# Minibinder design review: the OCT domain of Obg

The site on the OCT domain of the GTPase Obg from *Mesomycoplasma hyopneumoniae* posed a problem of mixed chemistry. Aromatic and aliphatic side chains lay among polar groups, and a binder had to cover the former without stranding the latter away from water.

Target sequence: IEFNLKAPFLIKSRNNGFFEITGELIQKIIQKIPLNSQENILRFNAKVKKIGLWDELIKKGIKPGDLVRIYEFEFHWN

Starting minibinder, 83 residues: MSREEIIREHRREMIEFMRRYGLSGDEREALAELIIRVAESDEDDISAFISRFARARGMSLPPIMYIFLRYAIRELRRRRRAL

Computed backbone of the complex, before any changes:
Amino acid sequence: IEFNLKAPFLIKSRNNGFFEITGELIQKIIQKIPLNSQENILRFNAKVKKIGLWDELIKKGIKPGDLVRIYEFEFHWN
Amino acid sequence: MSREEIIREHRREMIEFMRRYGLSGDEREALAELIIRVAESDEDDISAFISRFARARGMSLPPIMYIFLRYAIRELRRRRRAL
Repeated sequence: IEFNLKAPFLIKSRNNGFFEITGELIQKIIQKIPLNSQENILRFNAKVKKIGLWDELIKKGIKPGDLVRIYEFEFHWN
Repeated sequence: MSREEIIREHRREMIEFMRRYGLSGDEREALAELIIRVAESDEDDISAFISRFARARGMSLPPIMYIFLRYAIRELRRRRRAL
């Protein structure tokens, strides 16, 4: 099969510790898994870990205190 | 269900979740207590507050913990209002 796999997410490193994440796959994960229970939070983390988002942020040089935005969710890296 | 029972059960649930992510017993208790206090307040910038608290104490919090703690605050506020 010659389908080109699109990246599951794109990381845009903004100035001084701000990382914005977009992409069709990560957007679908957020839309399908509402973060309103422990079970869904675990499911969300498992999917995000499987596509490598946390690892790629580390490779991009994210540091403690940096801001991460995934569409409507924001949190500070630690 | 009384207010005390709601808080006690929520605390237990938070600590159980935190255990998955390598936090020491003291760290889990401190975070659980912080979250209960924040839920009783009107604080809106939850992620920044948790980050400052964790940094001040040398805690290493993975990204999922911020997501969970935000949920935990909102859920405790919701359960209090339903009382």

All structures and binding outcomes here were computed, not measured. Each candidate was compared with its parent, the best design up to that point. Substitutions always refer to the binder, and target residues are marked as such.

## 1. S24E/I64V

Loop residue S24 had no steady target contact, while I64 in helix 4 lay against target I41, L42 and N45. Predicted binding was about equivalent to that of the parent, which was kept. E24 stayed clear of the target and V64 retained only target N45, suggesting that isoleucine's extra reach mattered little.

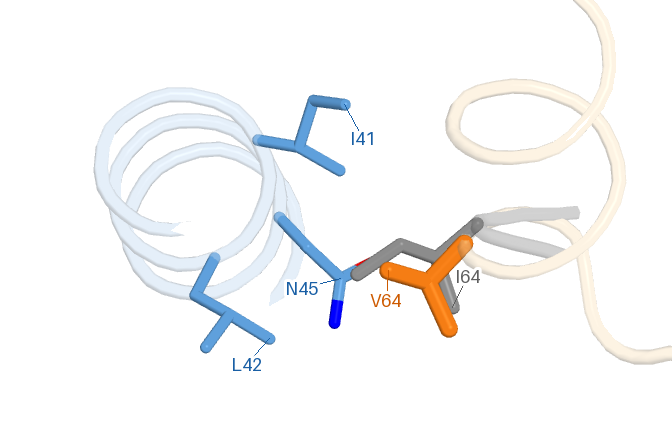
I64V beside target I41, L42 and N45, with the old side chain gray, the new one orange and target residues blue. Only one of the repeated predictions is pictured each time, with dashes for its possible hydrogen bonds; a bond that most other predictions lack is treated as absent in the text.

## 2. P63L

P63 in helix 4 nestled against target W54, F75 and W77. Under P63L, predicted affinity fell sharply, and the binder could not be placed reliably. Proline's compact ring probably fitted this aromatic cluster in a way that the longer leucine could not.

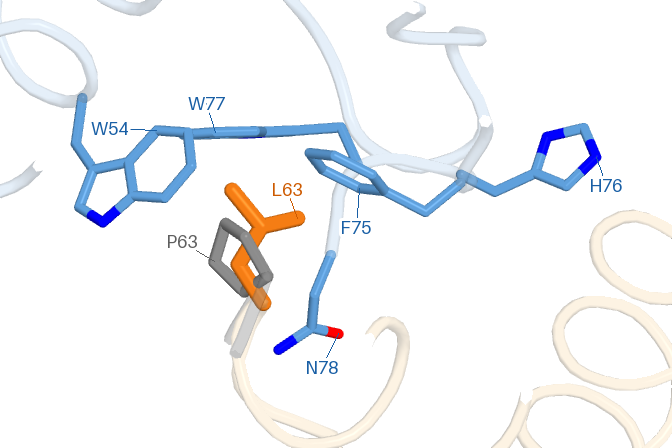
P63L beside target W54, F75, H76, W77 and N78.

## 3. S47P

S47 in helix 3 touched target F75 and hydrogen-bonded to the backbone and side chain of target H76. With S47P, the modelled complex was less stable. Proline only grazed that strand, and the loss of serine's hydrogen bonds may have mattered in this parent.

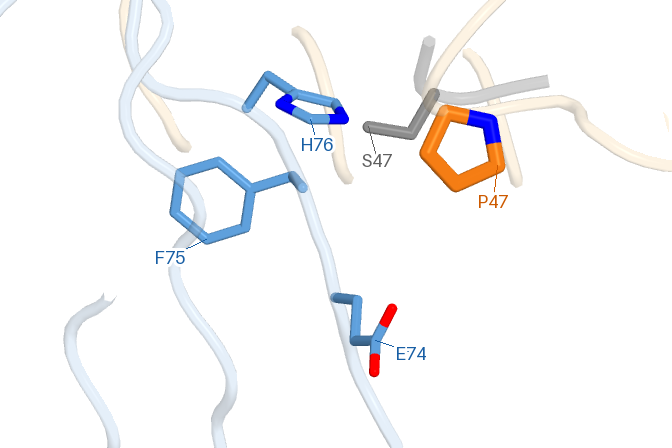
S47P beside target E74, F75 and H76.

## 4. Y71I

Y71 in helix 4 covered target N36, S37 and I41. Y71I greatly weakened predicted binding, leaving no dependable pose. Isoleucine probably lacked the reach and broad face needed to span this partly polar patch.

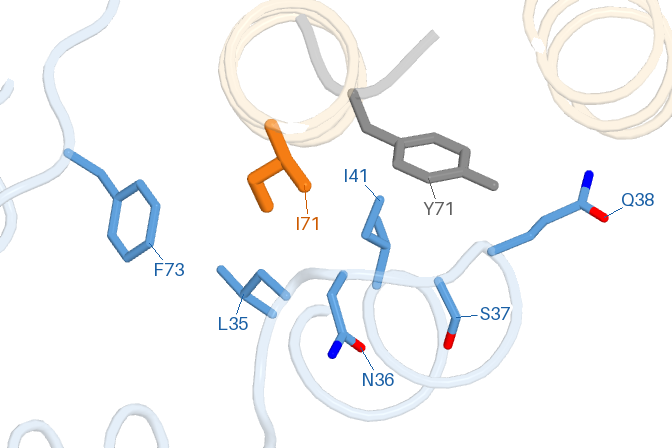
Y71I beside target L35, N36, S37, Q38, I41 and F73.

## 5. S51N/Y66I

S51 in helix 3 met target H76, and Y66 in helix 4 met target F75 and N78. Against the parent, predicted binding was far stronger, and both substitutions were carried forward. I66 kept tyrosine's partners, N51 made only glancing contact, and binder I67 reached target W54. A smaller residue at 66 may have let the helix settle closer, although neither substitution was tested alone.

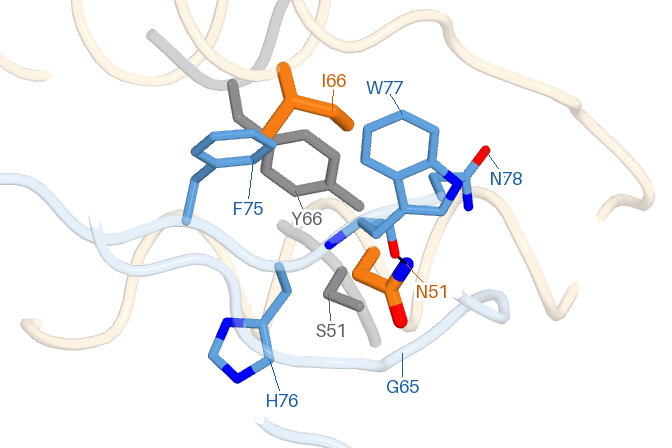
Y66I and S51N beside target G65, F75, H76, W77 and N78.

## 6. S47Y/I67Y

S47 contacted target F75 and H76, while I67 in helix 4 sat among target L35, I41, F44, W54 and F73. Under S47Y/I67Y, predicted affinity dropped steeply, and the binder's placement became uncertain. Tyrosine may have overfilled the hydrophobic pocket, though crowding at 47 was also possible.

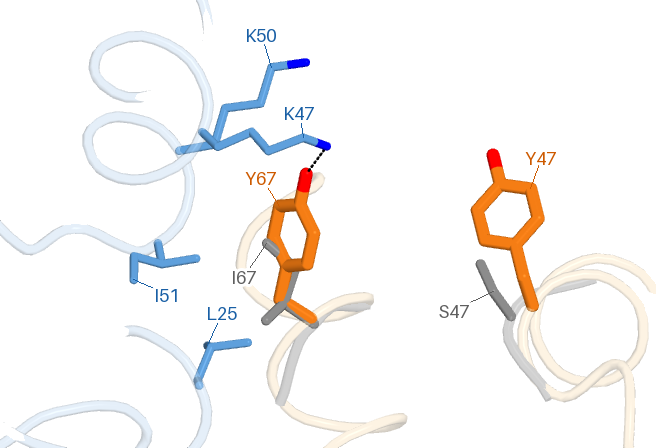
I67Y and S47Y, with the old binder laid onto the new pose, near target L25, K47, K50 and I51.

## 7. R20K/A48S/I67L/Y71L

R20 in helix 1 brushed target L42, and A48 in helix 3 touched target H76. I67 filled the hydrophobic pocket, and Y71 covered target N36, S37 and I41. With these substitutions, the complex was predicted to be far less stable. No reliable pose emerged. Losing Y71 was a plausible cause, given Y71I, but the altered branching at 67 could have contributed.

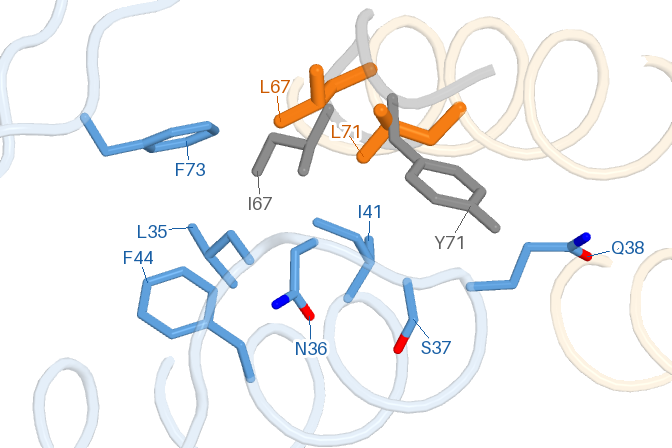
I67L and Y71L beside target L35, N36, S37, Q38, I41, F44 and F73.

## 8. H10M/N51S/R57S/I66Y

H10 in helix 1 and R57 in helix 3 lay off the interface, N51 skimmed it, and I66 touched target F75 and N78. The set weakened predicted binding greatly. S51 met target H76 and Y66 met target F75 and H76, while binder S47, A48 and R55 lost packing contacts. Reversing candidate 5 was the likely cause, since M10 and S57 remained out of contact.

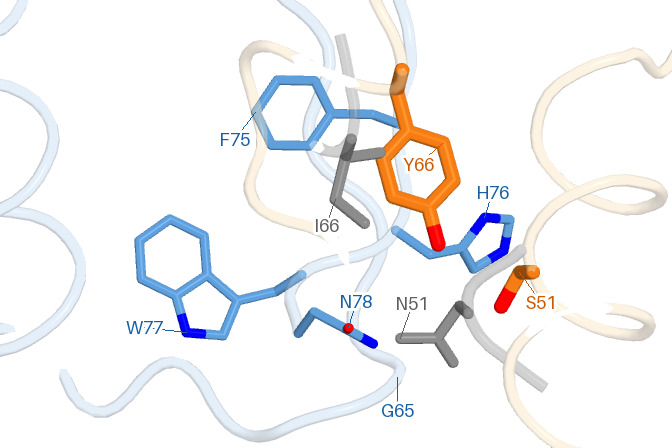
I66Y and N51S beside target G65, F75, H76, W77 and N78.

## 9. A48S/R70E

A48 rested on target H76, and R70 in helix 4 on target F73. Candidate and parent were about equivalent in predicted binding, so the parent stayed. S48 made a backbone hydrogen bond to target H76, while E70 only skirted the strand. Small gains and losses may have cancelled.

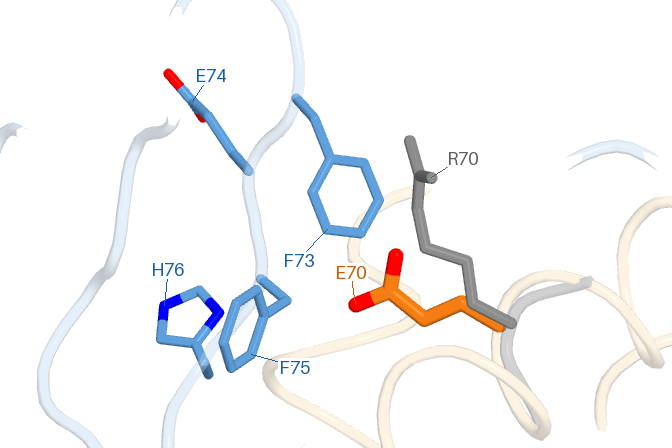
R70E beside target F73, E74, F75 and H76.

## 10. Y21W/I66F

Y21 in helix 1 grazed target L42, and I66 lay against target F75 and N78. Under Y21W/I66F, computed affinity moved far downward, with no trustworthy pose. An aromatic ring at 66 again looked unfavorable, although tryptophan's bulk at 21 could also have been responsible.

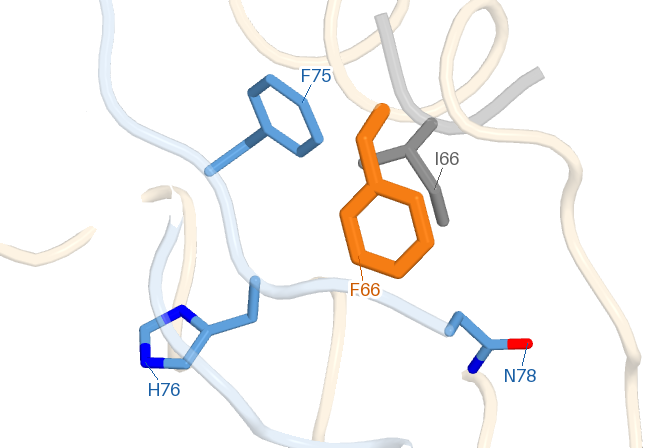
I66F beside target F75, H76 and N78.

## 11. M14S/S47P/A48R/R80L

M14 in helix 1 and R80 in helix 4 had no steady partners. S47 touched target F75 and bonded to the backbone of target H76, a residue that A48 also met. The modelled complex became more stable, and this candidate became the parent. P47 and R48 made only light contact, S14 and L80 made none, and binder E13 gained a backbone hydrogen bond to target Q38. The contacts did not explain the gain, since that bond had also appeared with the unfavorable S47P alone.

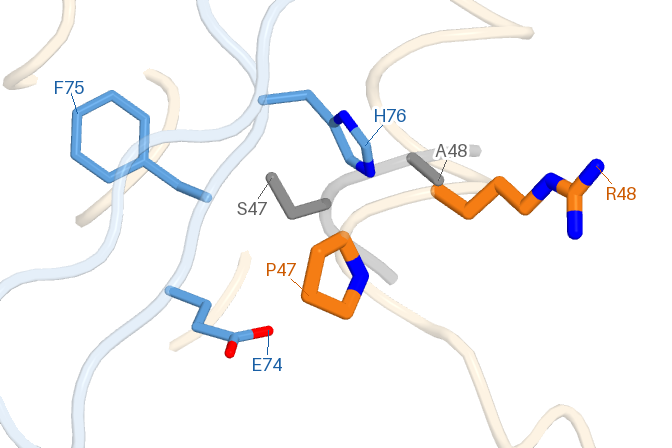
S47P and A48R beside target E74, F75 and H76.

## 12. I64V

I64 now touched target I41 and N45. I64V slightly strengthened predicted binding and was kept. Valine retained only target N45, while binder R20 settled against target L42. As in candidate 1, the extra carbon of isoleucine appeared dispensable.

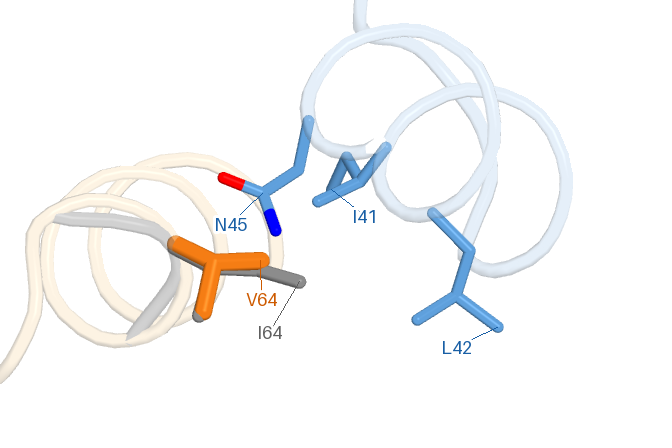
I64V beside target I41, L42 and N45.

## 13. R70V

R70 leaned on target F73 and hydrogen-bonded to the backbone of target E74. Relative to the parent, R70V was predicted to bind more strongly, and it was carried forward. Valine lost the bond but kept the ring contact, probably covering it without the cost of immobilizing a long, charged side chain.

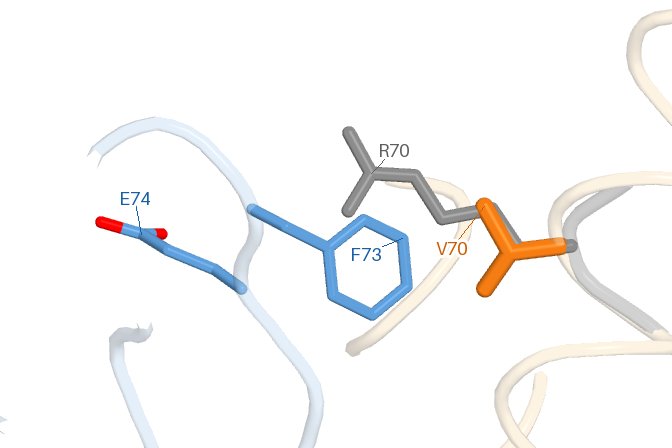
R70V beside target F73 and E74.

## 14. R20F/M59L/S60Q/L61T

R20 touched target L42. In the loop before helix 4, M59 and L61 made backbone hydrogen bonds to target N78, which S60 brushed. Under these substitutions, predicted affinity hardly moved, and the parent stayed. F20 lost contact, but L59 and T61 both bonded to target N78, suggesting that this loop could hold it with varied side chains.

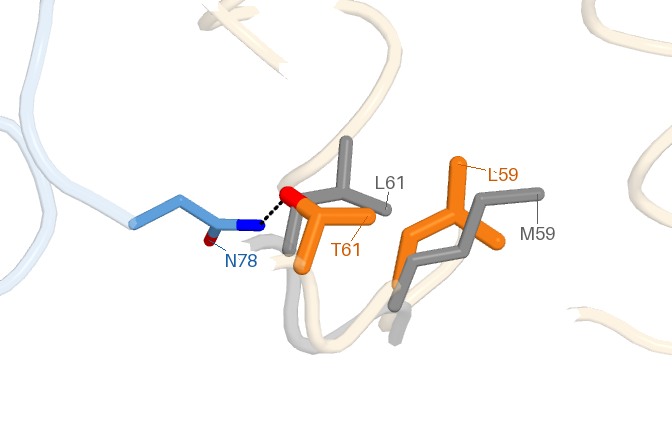
L61T and M59L beside target N78.

## 15. F68W

F68 in helix 4 lay against target Q38 and I41. With F68W, the modelled complex was about as stable as before, and the substitution was not kept. Tryptophan retained target I41 and hydrogen-bonded to target Q38, a gain perhaps offset by lost packing elsewhere on target L35 and L42.

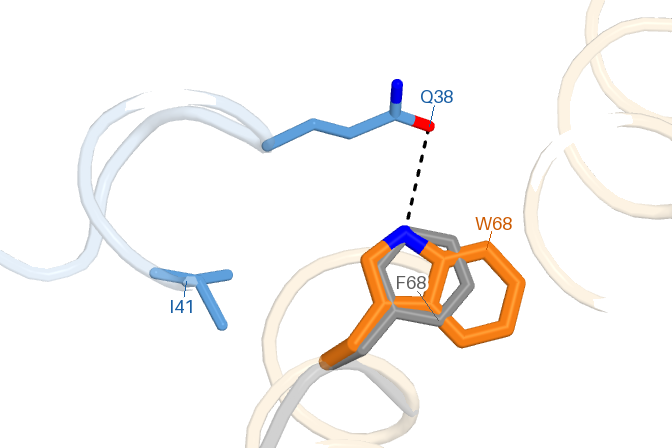
F68W beside target Q38 and I41.

## 16. P63Y/V70I

P63 occupied the cluster of target W54, F75 and W77, and V70 touched target F73. The pair severely weakened predicted binding, and no convincing arrangement was found. The resemblance to P63L pointed to bulk at 63, although V70I was not tested separately.

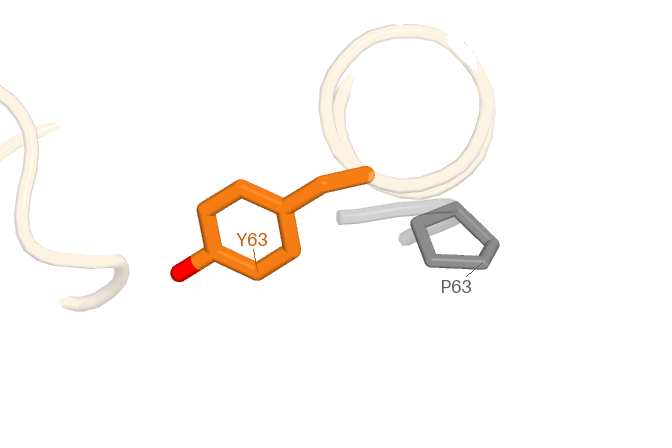
P63Y, with the old binder laid onto the new pose and no target residue close enough to draw.

## 17. R48V

R48 made only marginal contact with target H76. R48V was about equivalent to the parent in predicted binding and was not adopted. Valine packed against that histidine, but the contact apparently added little.

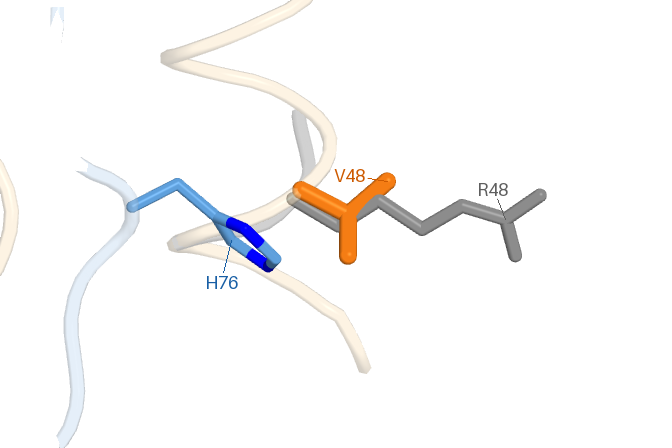
R48V beside target H76.

## 18. Y21Q/A54V

Y21 rested on target L42, and A54 in helix 3 grazed target N78. Under Y21Q/A54V, predicted affinity rose, giving a new parent. Both new residues touched those partners only lightly, while binder R55 gained a hydrogen bond to the backbone of target P64 and packing on target G65. The benefit may have been indirect and could not be assigned to either substitution.

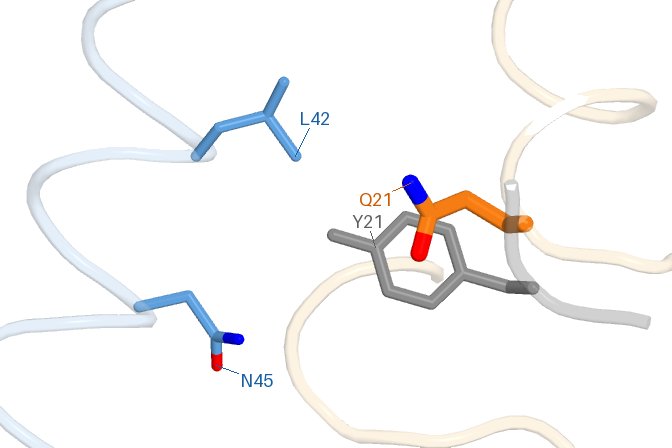
Y21Q beside target L42 and N45.

## 19. F17I

F17 in helix 1 covered target Q38 and L42. With F17I, the complex was predicted to be far less stable. I17 met target N36 and S37 instead, and binder E13 and R55 lost their hydrogen bonds to the target. The phenyl ring had probably helped hold the binder in register.

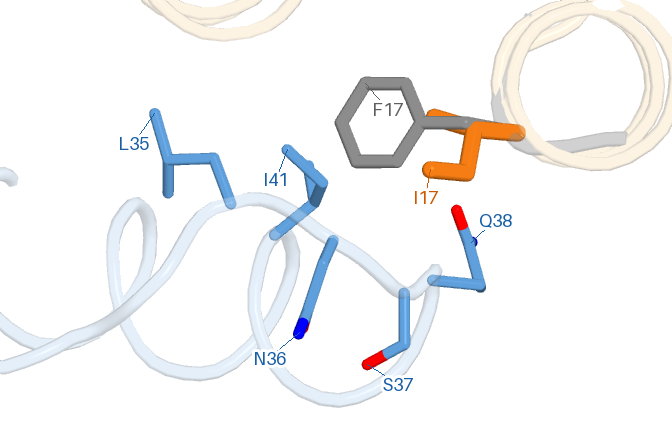
F17I, with the old binder laid onto the new pose, near target L35, N36, S37, Q38 and I41.

## The best design and what the predictions favored

Candidate 18 was the best overall, with a confidently modelled interface and far stronger predicted binding than the start.

Final sequence: MSREEIIREHRRESIEFMRRQGLSGDEREALAELIIRVAESDEDDIPRFINRFVRARGMSLPPVMIIFLVYAIRELRRRLRAL

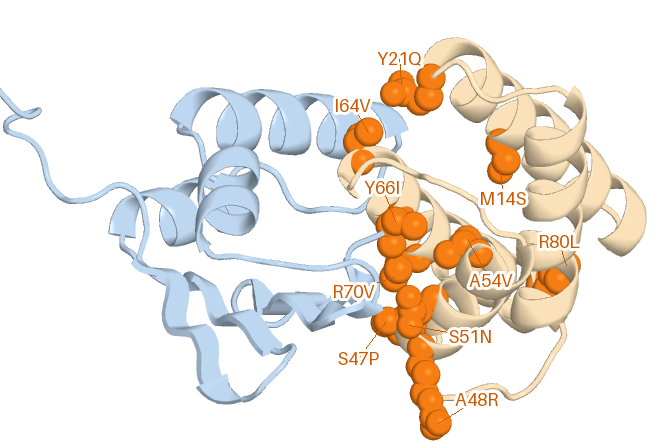
The final complex, with the target pale blue, the binder pale orange and side chains that differ from the start as orange spheres.

The predictions favored an interface carried by helix 4: compact P63 against target W54, F75 and W77, aliphatic I67 in the hydrophobic pocket, and aromatic Y71 across target N36, S37 and I41. In helix 1, aromatic F17 covered target Q38 and L42. Single substitutions supported the choices at binder positions 17, 63 and 71, whereas I67 was changed only in combination.

Around these anchors, the models preferred modest branched side chains: valine at 70, marginally valine at 64, and isoleucine at 66 together with N51. Binder positions 48 and 59 to 61 tolerated variation, and 68 accepted a larger ring. Added hydrogen bonds did not reliably help, and P47 was unfavorable alone yet present in a favorable set. The changes to avoid, on these predictions, were larger residues at 63, aliphatic replacements at 17 or 71 and, less certainly, aromatic rings at 66 or 67.